Side-chain replacements in a nanobody against an Aspergillus niger cupin protein

The target was an (S)-ureidoglycine aminohydrolase cupin domain-containing protein from Aspergillus niger.

Target sequence: MTFQHYPQAQSKFEIPLRLGNNVYLGDVLSNHETNPGNPFSAGFFKQTKGEPLKDFVYKSDEMKIILEGEVIVTDAEGNKVTGKPGDVFFFPKGKPFTFDTPDYVLAFLVIQRPPLDALKK

Starting nanobody: QVQLVESGGGLVQPGGSLRLSCAASGFTSNDYLMNWYRQVPGQGLEWVTSISKDGSASYADSVKGRFTVSRDNPKSTVSLQMNSLKPEDTGVYYCMAVEKKSGFELHWGQGTQVTVSS

Predicted structure:
């Protein structure tokens, strides 16, 4: 794996995967090719106003920074946090979280898993 | 284990119709979002349509009014009726199911070729 630079990725990356009516995800890059046993993937998460992403259980640890809009994160105990641009989150493996937004949210994330890239061929 | 198998692709002239089918197996319930994507060689994947478990559908602007997605939960099949086909609709069509279990679980079919050419 070589050095990579993705200029203006926040505004130019077209998030490819539709994971719900209002939830989008796309990995920009990963070290999976050179580290298949313990890869990291990084990319964008977008959610628009609509049905909450309820009780999402992580299979891998994830770190996330909010870039635009805001997100309402609810943990398994019902504690709610409103994430705003610049806020950083850590989501531990095995814990459920609910994600909601009053308008939209765009976030950049790093997660310990192979890429969920739609490109099979 | 989950498997998706597309069928119904082929060669058709502009203005023609095709009906694609996606047969799903190995799911424990009908609680998944089904998507159709298409890809032209040398280009990225293009989202075409989605249908939720309750039959709610959404469409890309480029296919609205021409394509209709439908879902038969008892038979675990999703169909894509494609009318008024254009050369721009040419590509490999994939169905993709999203389960929200522990994380997102994505399941892709092998694809079926659709070619619209005079």
């Amino acid at each position: 794996m070589t050095f990579q630079h993705y200029p203006q990725a926040q505004s130019k990356f077209e998030i490819p995967l539709r994971l719900g009516n209002n939830v989008y995800l796309g990995d920009v890059l990963s070290n999976h090719e050179t580290n298949p046993g313990n890869p990291f993937s990084a990319g964008f998460f977008k959610q628009t106003k609509g049905e909450p992403l309820k009780d999402f259980v992580y299979k891998s640890d994830e770190m996330k920074i909010i870039l635009e809009g805001e997100v309402i994160v609810t943990d398994a105990e019902g504690n709610k946090v409103t994430g705003k641009p610049g806020d950083v989150f850590f989501f531990p493996k095995g814990k459920p979280f609910t994600f909601d937004t009053p308008d939209y949210v765009l976030a950049f994330l790093v997660i310990q898993r192979p890429p969920l890239d739609a490109l099979k061929k | 284990q989950v498997q998706l198998v597309e069928s119904g692709g082929g060669l058709v002239q502009p203005g023609g119709s095709l009906r694609l089918s996606c047969a799903a197996s190995g799911f424990t319930s009908n609680d998944y979002l089904m998507n159709w994507y298409r890809q032209v060689p040398g280009q990225g994947l293009e989202w075409v349509t989605s249908i939720s478990k309750d039959g709610s559908a959404s469409y890309a602007d480029s296919v609205k009014g021409r394509f209709t997605v439908s879902r038969d939960n008892p038979k675990s099949t999703v169909s894509l009726q494609m009318n008024s086909l254009k050369p721009e609709d040419t590509g490999v069509y994939y169905c993709m199911a999203v389960e929200k279990k522990s994380g997102f679980e994505l399941h892709w079919g092998q694809g079926t070729q659709v070619t619209v050419s005079s």

Residues are numbered sequentially along each chain, not by an antibody scheme. The site combined target Pro16 to Gly20 with target Leu53 to Lys59, offering hydrophobic side chains, charged groups and accessible backbone. All structures and binding outcomes here were computed, and none was measured in an assay.

Each variant was built on the baseline, the best design so far, and its replacements were carried forward only if it became the new baseline. Replacements always refer to the nanobody.

1. In p.Gly103Thr + p.Phe104Leu + p.Leu106Ala, all three positions lay in CDR3. Gly103 had paired backbones with target Val57, Phe104 had rested against target Leu19, Leu53 and Phe56, and Leu106 against target Leu19. The variant behaved in the model as a severely compromised binder. It could not be placed reliably, possibly because two hydrophobic side chains shrank together.

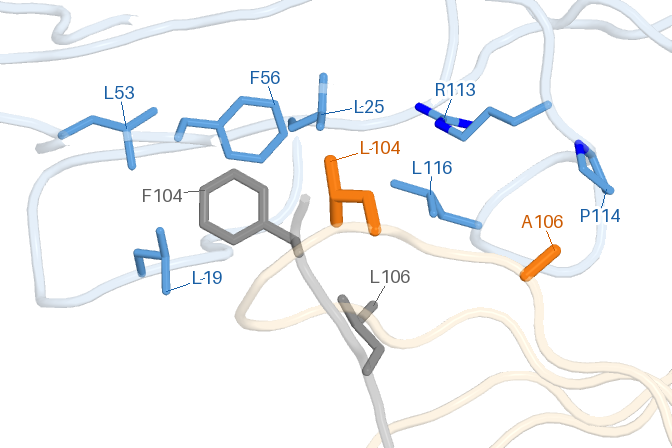
Replacements p.Phe104Leu + p.Leu106Ala near target Leu19, Leu53 and Phe56, with old side chains gray, new ones orange and target residues blue. These views use one predicted model apiece and draw its polar contacts as dashes; only those that persist from model to model count as bonds in the text.

2. In p.Ser50Pro + p.Lys100Arg + p.Ser102Arg, CDR2 Ser50 had grazed target Arg18. In CDR3, Lys100 had touched target Leu53 and hydrogen-bonded to the target Lys54 backbone, while the Ser102 backbone bonded to target Lys59. The predicted effect was strongly unfavorable for binding. No dependable pose emerged, though proline, lacking a backbone NH, may have disturbed its strand.

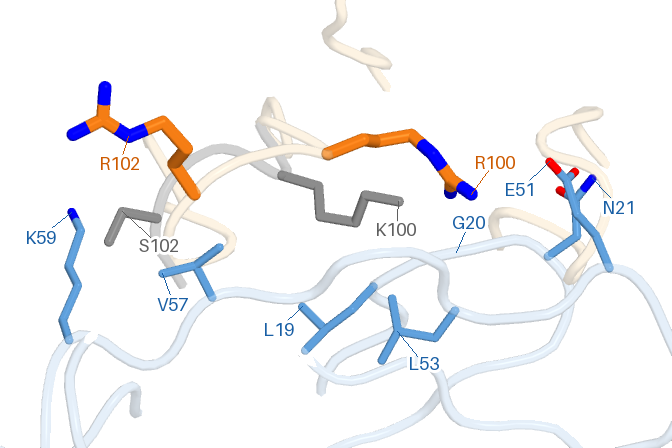
Replacements p.Lys100Arg + p.Ser102Arg, overlaid on the baseline pose, near target Leu53, Val57 and Lys59.

3. The CDR3 variant p.Lys100Thr + p.Lys101Arg + p.Glu105Asp altered Lys100, beside target Leu53 and Lys54, the unengaged Lys101, and Glu105, which had formed a salt bridge with target Lys59. With these replacements, binding was likely to be poorer. The pose was uncertain, but the shorter aspartate may have struggled to reach the target lysine.

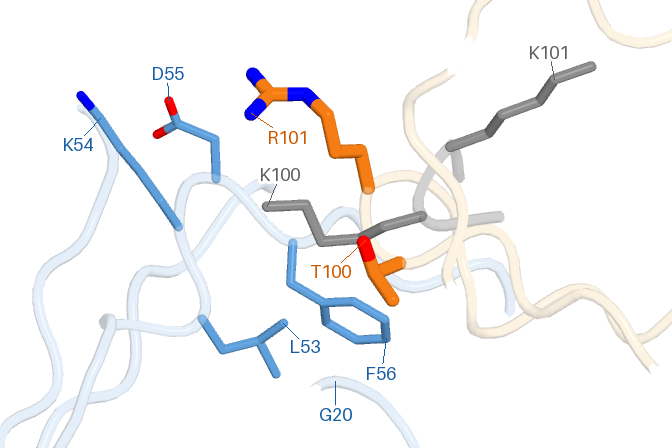
Replacements p.Lys100Thr + p.Lys101Arg near target Leu53, Lys54 and Asp55.

4. In p.Ser50Phe + p.Ser102Gly + p.Phe104Ala, Ser50 had brushed target Arg18, Ser102 had bonded to target Lys59, and Phe104 had covered target Leu19, Leu53 and Phe56. The baseline was predicted to remain the better binder. The variant found no convincing position, perhaps because alanine left that hydrophobic patch uncovered.

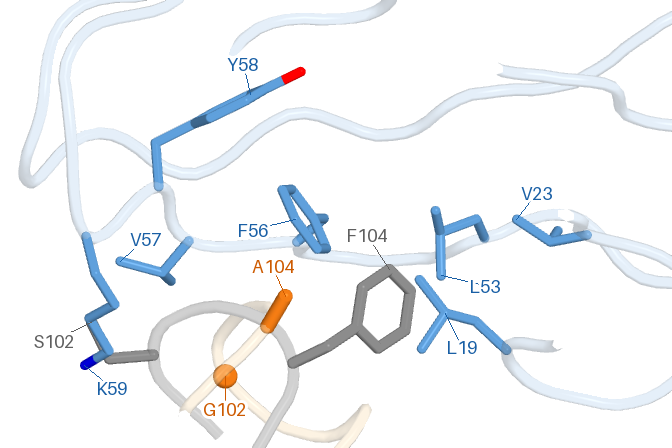
Replacements p.Ser102Gly + p.Phe104Ala near target Leu19, Phe56 and Lys59.

5. Variant p.Ser58Arg + p.Ser102Arg + p.Gly103Gln enlarged CDR2 Ser58, at the edge of target Arg18, and two CDR3 residues whose backbones had bonded to target Lys59 and Val57. Predicted binding deteriorated. Without a trustworthy pose, repulsion from target Arg18 and crowding at nanobody position 103 were only possibilities.

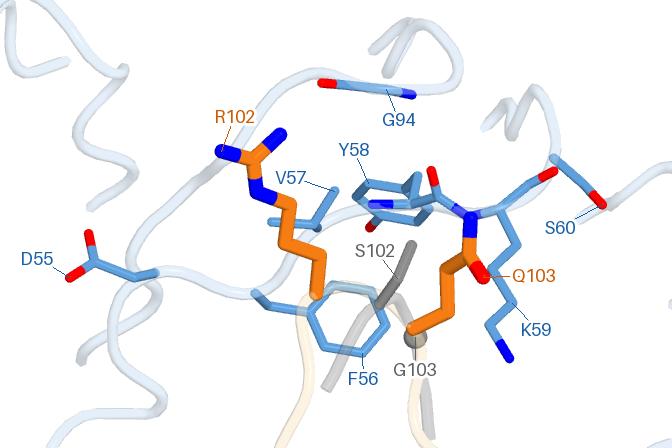
Replacements p.Ser102Arg + p.Gly103Gln, overlaid on the baseline pose, near target Val57 and Lys59.

6. In p.Asn35Tyr + p.Lys100Trp + p.Gly103Trp, CDR1 Asn35 had lightly touched target Arg18, Lys100 had met target Leu53 and Lys54, and Gly103 had paired with target Val57. The variant behaved in prediction as a much weaker binder. No pose was credible, and three large rings may have been more than the interface could accommodate.

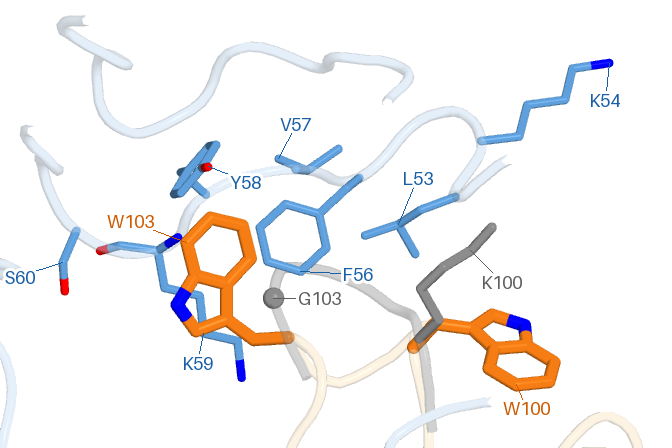
Replacements p.Lys100Trp + p.Gly103Trp, overlaid on the baseline pose, near target Leu53, Phe56 and Val57.

7. In p.Ser52Glu + p.Ser58Ala + p.Lys101Arg, CDR2 Ser52 and CDR3 Lys101 had lacked lasting partners, and Ser58 had skimmed target Arg18. The computed effect was favorable for binding, and this became the baseline. Glu52 lay against target Asn21 and hydrogen-bonded to its backbone, the nanobody Ser56 backbone also bonded to that asparagine, and Arg101 formed a salt bridge with target Asp55. Ala58 made only light contact. The new polar links probably outweighed the loss of the Lys100 bond to target Lys54 and the Leu106 contact with target Leu19.

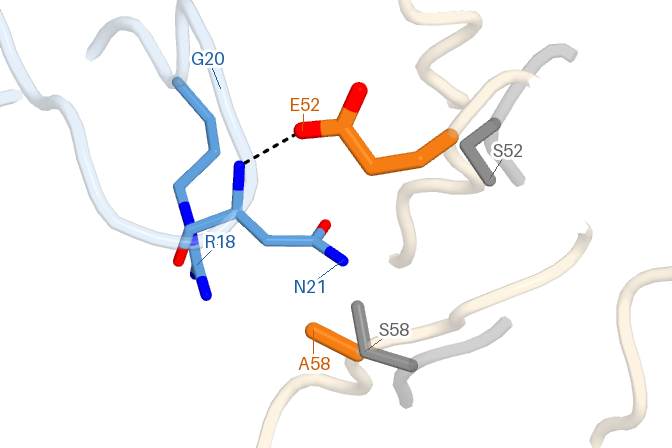
Replacements p.Ser52Glu + p.Ser58Ala near target Arg18, Gly20 and Asn21.

8. In p.Met96Trp + p.Arg101Gln + p.Leu106Ile, CDR3 Met96 had grazed target Leu17 and Arg18, Arg101 had paired with target Asp55, and Leu106 now lay against target Leu116. Binding was expected to be poorer. Trp96 reached target Leu17 and Ile106 kept target Leu116, but neutral Gln101 lost the salt bridge and nanobody Phe104 left target Leu19. Those losses plausibly dominated.

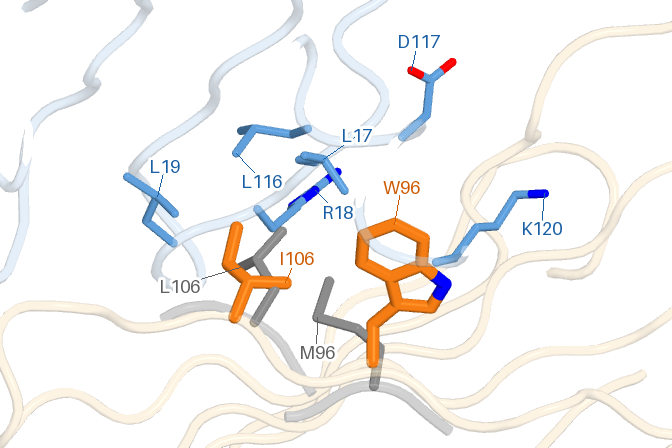
Replacements p.Met96Trp + p.Leu106Ile near target Leu17, Arg18 and Leu116.

9. The single replacement p.Glu52Leu changed the CDR2 residue that had contacted target Asn21 and bonded to its backbone. The baseline was predicted to be by far the better binder. The variant had no reliable pose. Leucine is similar in size but its side chain cannot accept a hydrogen bond, suggesting that polarity mattered here.

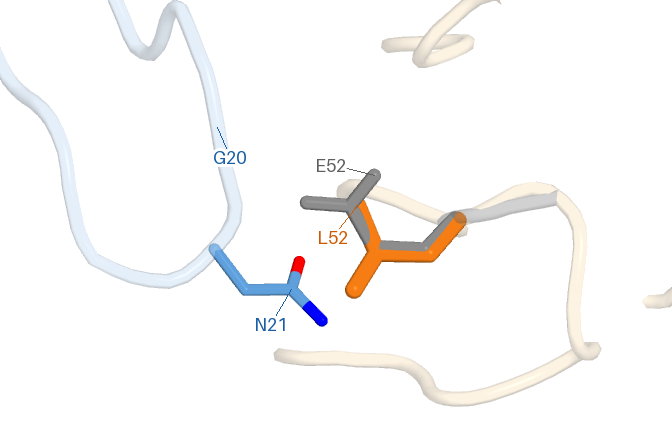
Replacement p.Glu52Leu, overlaid on the baseline pose, near target Gly20 and Asn21.

10. In p.Ser29Phe + p.Lys100Thr + p.Ser102Arg, CDR1 Ser29 had made no lasting contact. Lys100 now only skimmed target Leu19, Gly20, Leu53 and Phe56, and Ser102 brushed target Val57 and Lys59. Predicted binding improved, giving a new baseline. Thr100 settled against target Phe56, while Phe29 and Arg102 made little or no contact. Nanobody Thr100 and Phe104 both paired backbones with target Val57, displacing Gly103, and Phe104 exchanged target Leu53 for Leu25 and Leu116. This rearrangement probably helped, although nanobody Asn35 lost a bond to the target Arg18 backbone. Thr100 and Arg102 had each appeared in losing variants, so their value may have depended on context.

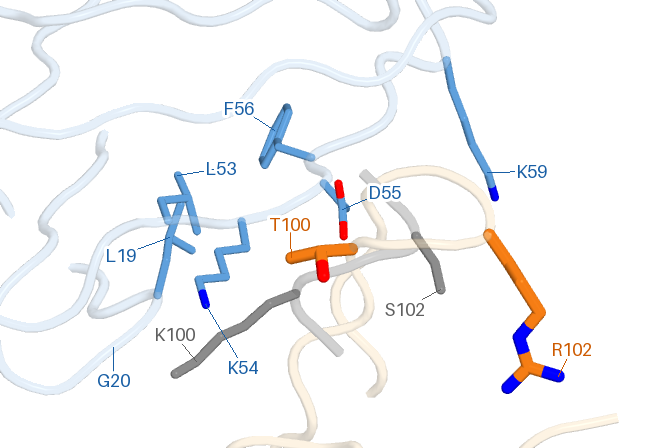
Replacements p.Lys100Thr + p.Ser102Arg near target Leu53, Phe56 and Lys59.

11. The single replacement p.Leu33Phe changed a CDR1 residue that had rested on target Leu19 and Gly20. The variant behaved in the model as a greatly improved binder and became the baseline. Phe33 spanned target Arg18 through Asn21. Nanobody Asn35 regained its bond to the target Arg18 backbone, while Ser50 bonded to target Asn21 and Ala58 closed against it. The flat ring probably fitted the backbone exposed around target Gly20 and seated its neighbors.

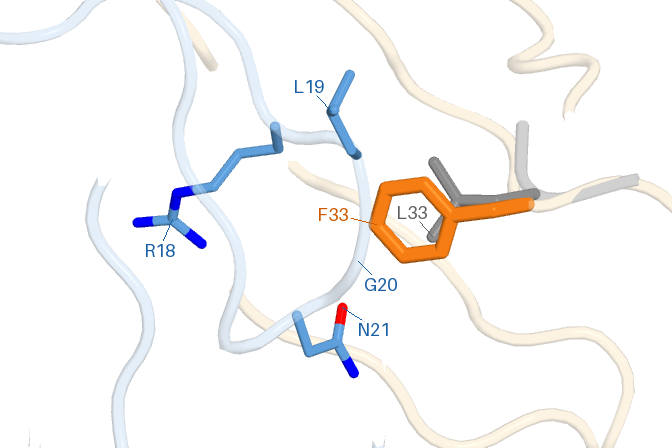
Replacement p.Leu33Phe near target Arg18, Leu19, Gly20 and Asn21.

12. In p.Ser56Leu + p.Gly103Thr + p.Leu106Glu, the CDR2 Ser56 backbone had bonded to target Asn21, Gly103 had brushed target Val57 and Lys59, and Leu106 now touched target Leu17. The predicted effect on binding was highly unfavorable. Placement was uncertain, but putting a charge against a hydrophobic leucine was one plausible cost.

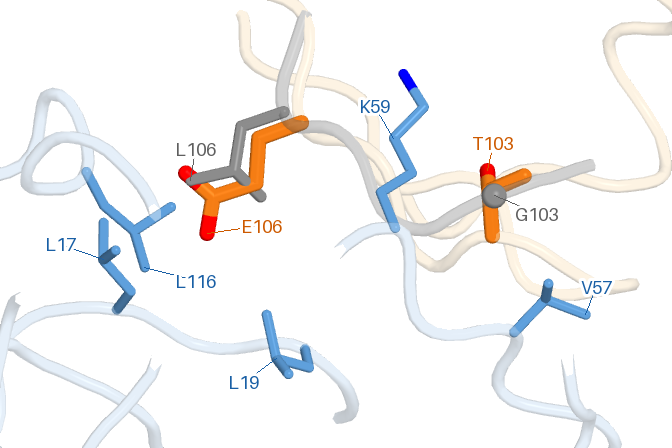
Replacements p.Gly103Thr + p.Leu106Glu, overlaid on the baseline pose, near target Leu17, Val57 and Lys59.

13. Variant p.Phe33Tyr added one hydroxyl to the ring that had covered target Arg18 through Asn21. Binding was likely to be far poorer. Tyr33 touched target Gly20 and Leu53 instead, nanobody Asn35 lost its bond to target Arg18, and nanobody Asp54 approached the like-charged target Glu51. The snug site apparently could not accept a polar tip on the ring.

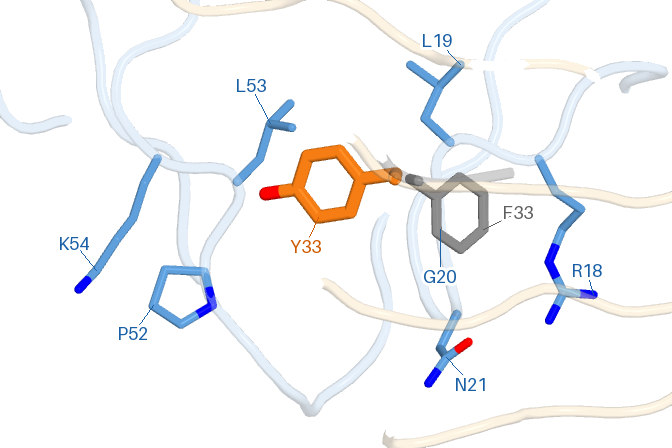
Replacement p.Phe33Tyr near target Arg18, Gly20 and Leu53.

14. In p.Ile51Leu + p.Arg101Leu + p.Leu106Phe, CDR2 Ile51 had grazed target Asn21, Arg101 had formed its salt bridge with target Asp55, and Leu106 had touched target Leu17. The baseline was predicted to remain much the better binder. Phe106 reached target Leu17, Leu19 and Leu116, but Leu101 could not pair with the aspartate. Nanobody Ser50, Leu51 and Ala58 lost target Asn21, and Asn35 lost its bond to target Arg18. Extra hydrophobic contact seemingly could not replace the polar links.

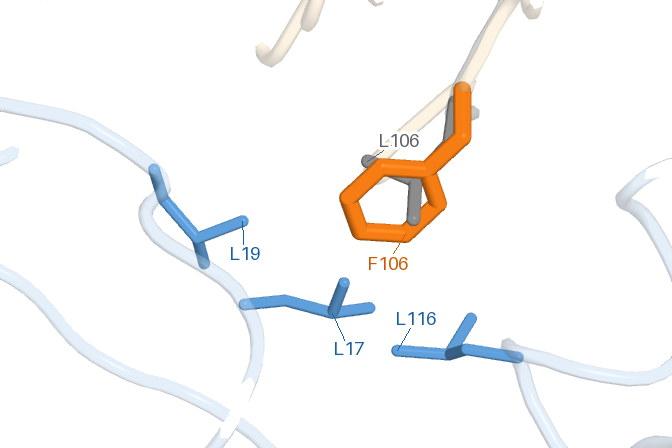
Replacement p.Leu106Phe near target Leu17, Leu19 and Leu116.

15. In p.Phe33Gln + p.Ser56Thr + p.Met96Phe, Phe33 had covered target Arg18 through Asn21, Ser56 had bonded to target Asn21, and Met96 had skimmed target Arg18. Modelled binding deteriorated sharply. Gln33 bonded to the target Gly20 backbone and Phe96 met target Leu17 and Leu19, but nanobody Ser50, Thr56 and Ala58 all lost target Asn21. Losing the broad ring at position 33 probably loosened this region.

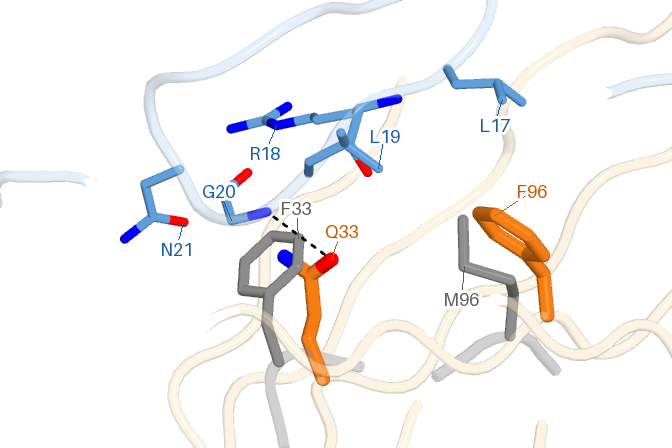
Replacements p.Phe33Gln + p.Met96Phe near target Leu17, Leu19, Gly20 and Asn21.

16. In p.Thr100Arg + p.Phe104Gln + p.Leu106Trp, Thr100 and Phe104 had both touched target Phe56 and paired with target Val57. Phe104 had also covered target Leu19, Leu25 and Leu116, and Leu106 had met target Leu17. The variant behaved computationally as a badly compromised binder. Arg100 bonded to the target Leu19 backbone and Trp106 gained contacts, but Gln104 retained only target Phe56. Both backbone pairings and the Arg101 salt bridge to target Asp55 vanished, suggesting that CDR3 had come unseated.

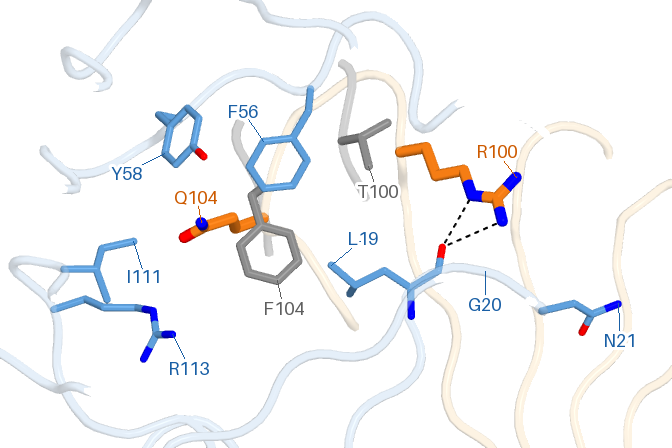
Replacements p.Thr100Arg + p.Phe104Gln near target Leu19, Gly20 and Phe56.

17. In p.Asn35Ile + p.Ser56Thr + p.Gly103Asn, Asn35 had bonded to the target Arg18 backbone, Ser56 had bonded to target Asn21, and Gly103 had brushed target Val57 and Lys59. The predicted effect was strongly unfavorable for binding. Thr56 and Asn103 preserved their contacts, while Ile35 touched target Arg18 without bonding. Nanobody Phe104 lost target Leu25 and gained target Lys59. The missing bond or a reshaped CDR3 may have been responsible, though the contacts did not fully explain so large a drop.

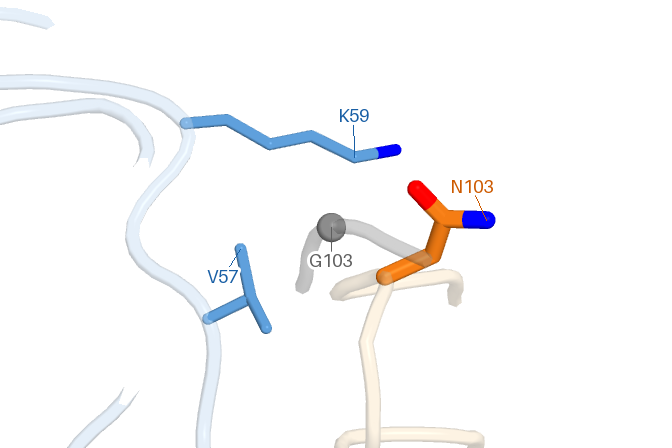
Replacement p.Gly103Asn near target Val57 and Lys59.

18. The single replacement p.Phe104Lys changed the ring that had covered target Leu19, Leu25, Phe56 and Leu116. Binding was expected to be much poorer. Lys104 touched the same four residues, but its positive charge lay near target Arg113. The pose shifted, and nanobody positions 100 and 104 lost their backbone pairing with target Val57. A charge was evidently ill-suited to this hydrophobic pocket.

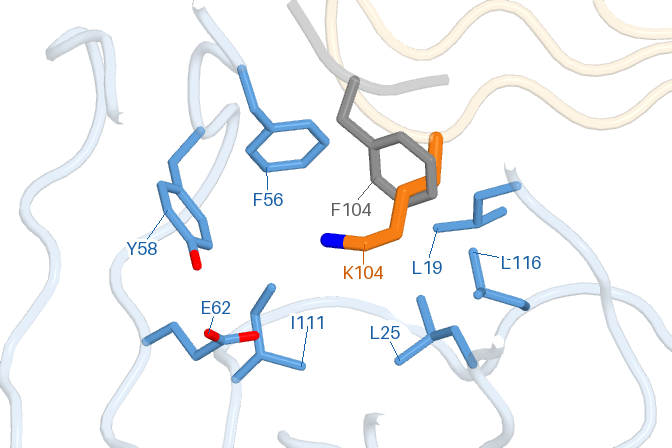
Replacement p.Phe104Lys near target Leu19, Leu25, Phe56 and Leu116.

The best design was variant 11, carrying p.Ser29Phe + p.Leu33Phe + p.Ser52Glu + p.Ser58Ala + p.Lys100Thr + p.Lys101Arg + p.Ser102Arg. It was predicted to bind far better than the starting nanobody, and its interface was modelled with confidence.

Final sequence: QVQLVESGGGLVQPGGSLRLSCAASGFTFNDYFMNWYRQVPGQGLEWVTSIEKDGSAAYADSVKGRFTVSRDNPKSTVSLQMNSLKPEDTGVYYCMAVETRRGFELHWGQGTQVTVSS

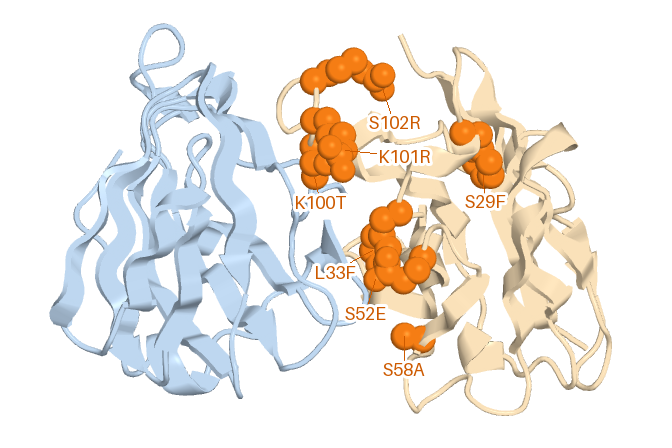
The final complex, with the target pale blue, the nanobody pale orange and side chains that differ from the start as orange spheres.

The predictions favored two phenylalanines on the nanobody, Phe33 across target Arg18 to Asn21 and Phe104 among target Leu19, Leu25, Phe56 and Leu116. They also favored a hydrogen-bond acceptor, Glu52, at target Asn21. Single replacements supported all three choices.

With less direct evidence, they favored nanobody Asn35 bonding to the target Arg18 backbone, compact Thr100 beside target Phe56 and Val57, positive Arg101 opposite target Asp55, and negative Glu105 opposite target Lys59. Nanobody Leu106 and the unchanged framework residues Tyr37, Trp47 and Trp108 completed the cover over target Pro16 to Arg18.

The predictions disfavored a polar group at nanobody position 33, a positive charge at 104 and a hydrophobic leucine at 52. Every variant that replaced Gly103 or put a neutral residue at 101 also fared worse, though always alongside other replacements, and added hydrophobic bulk at 96 or 106 never made up for contacts lost elsewhere.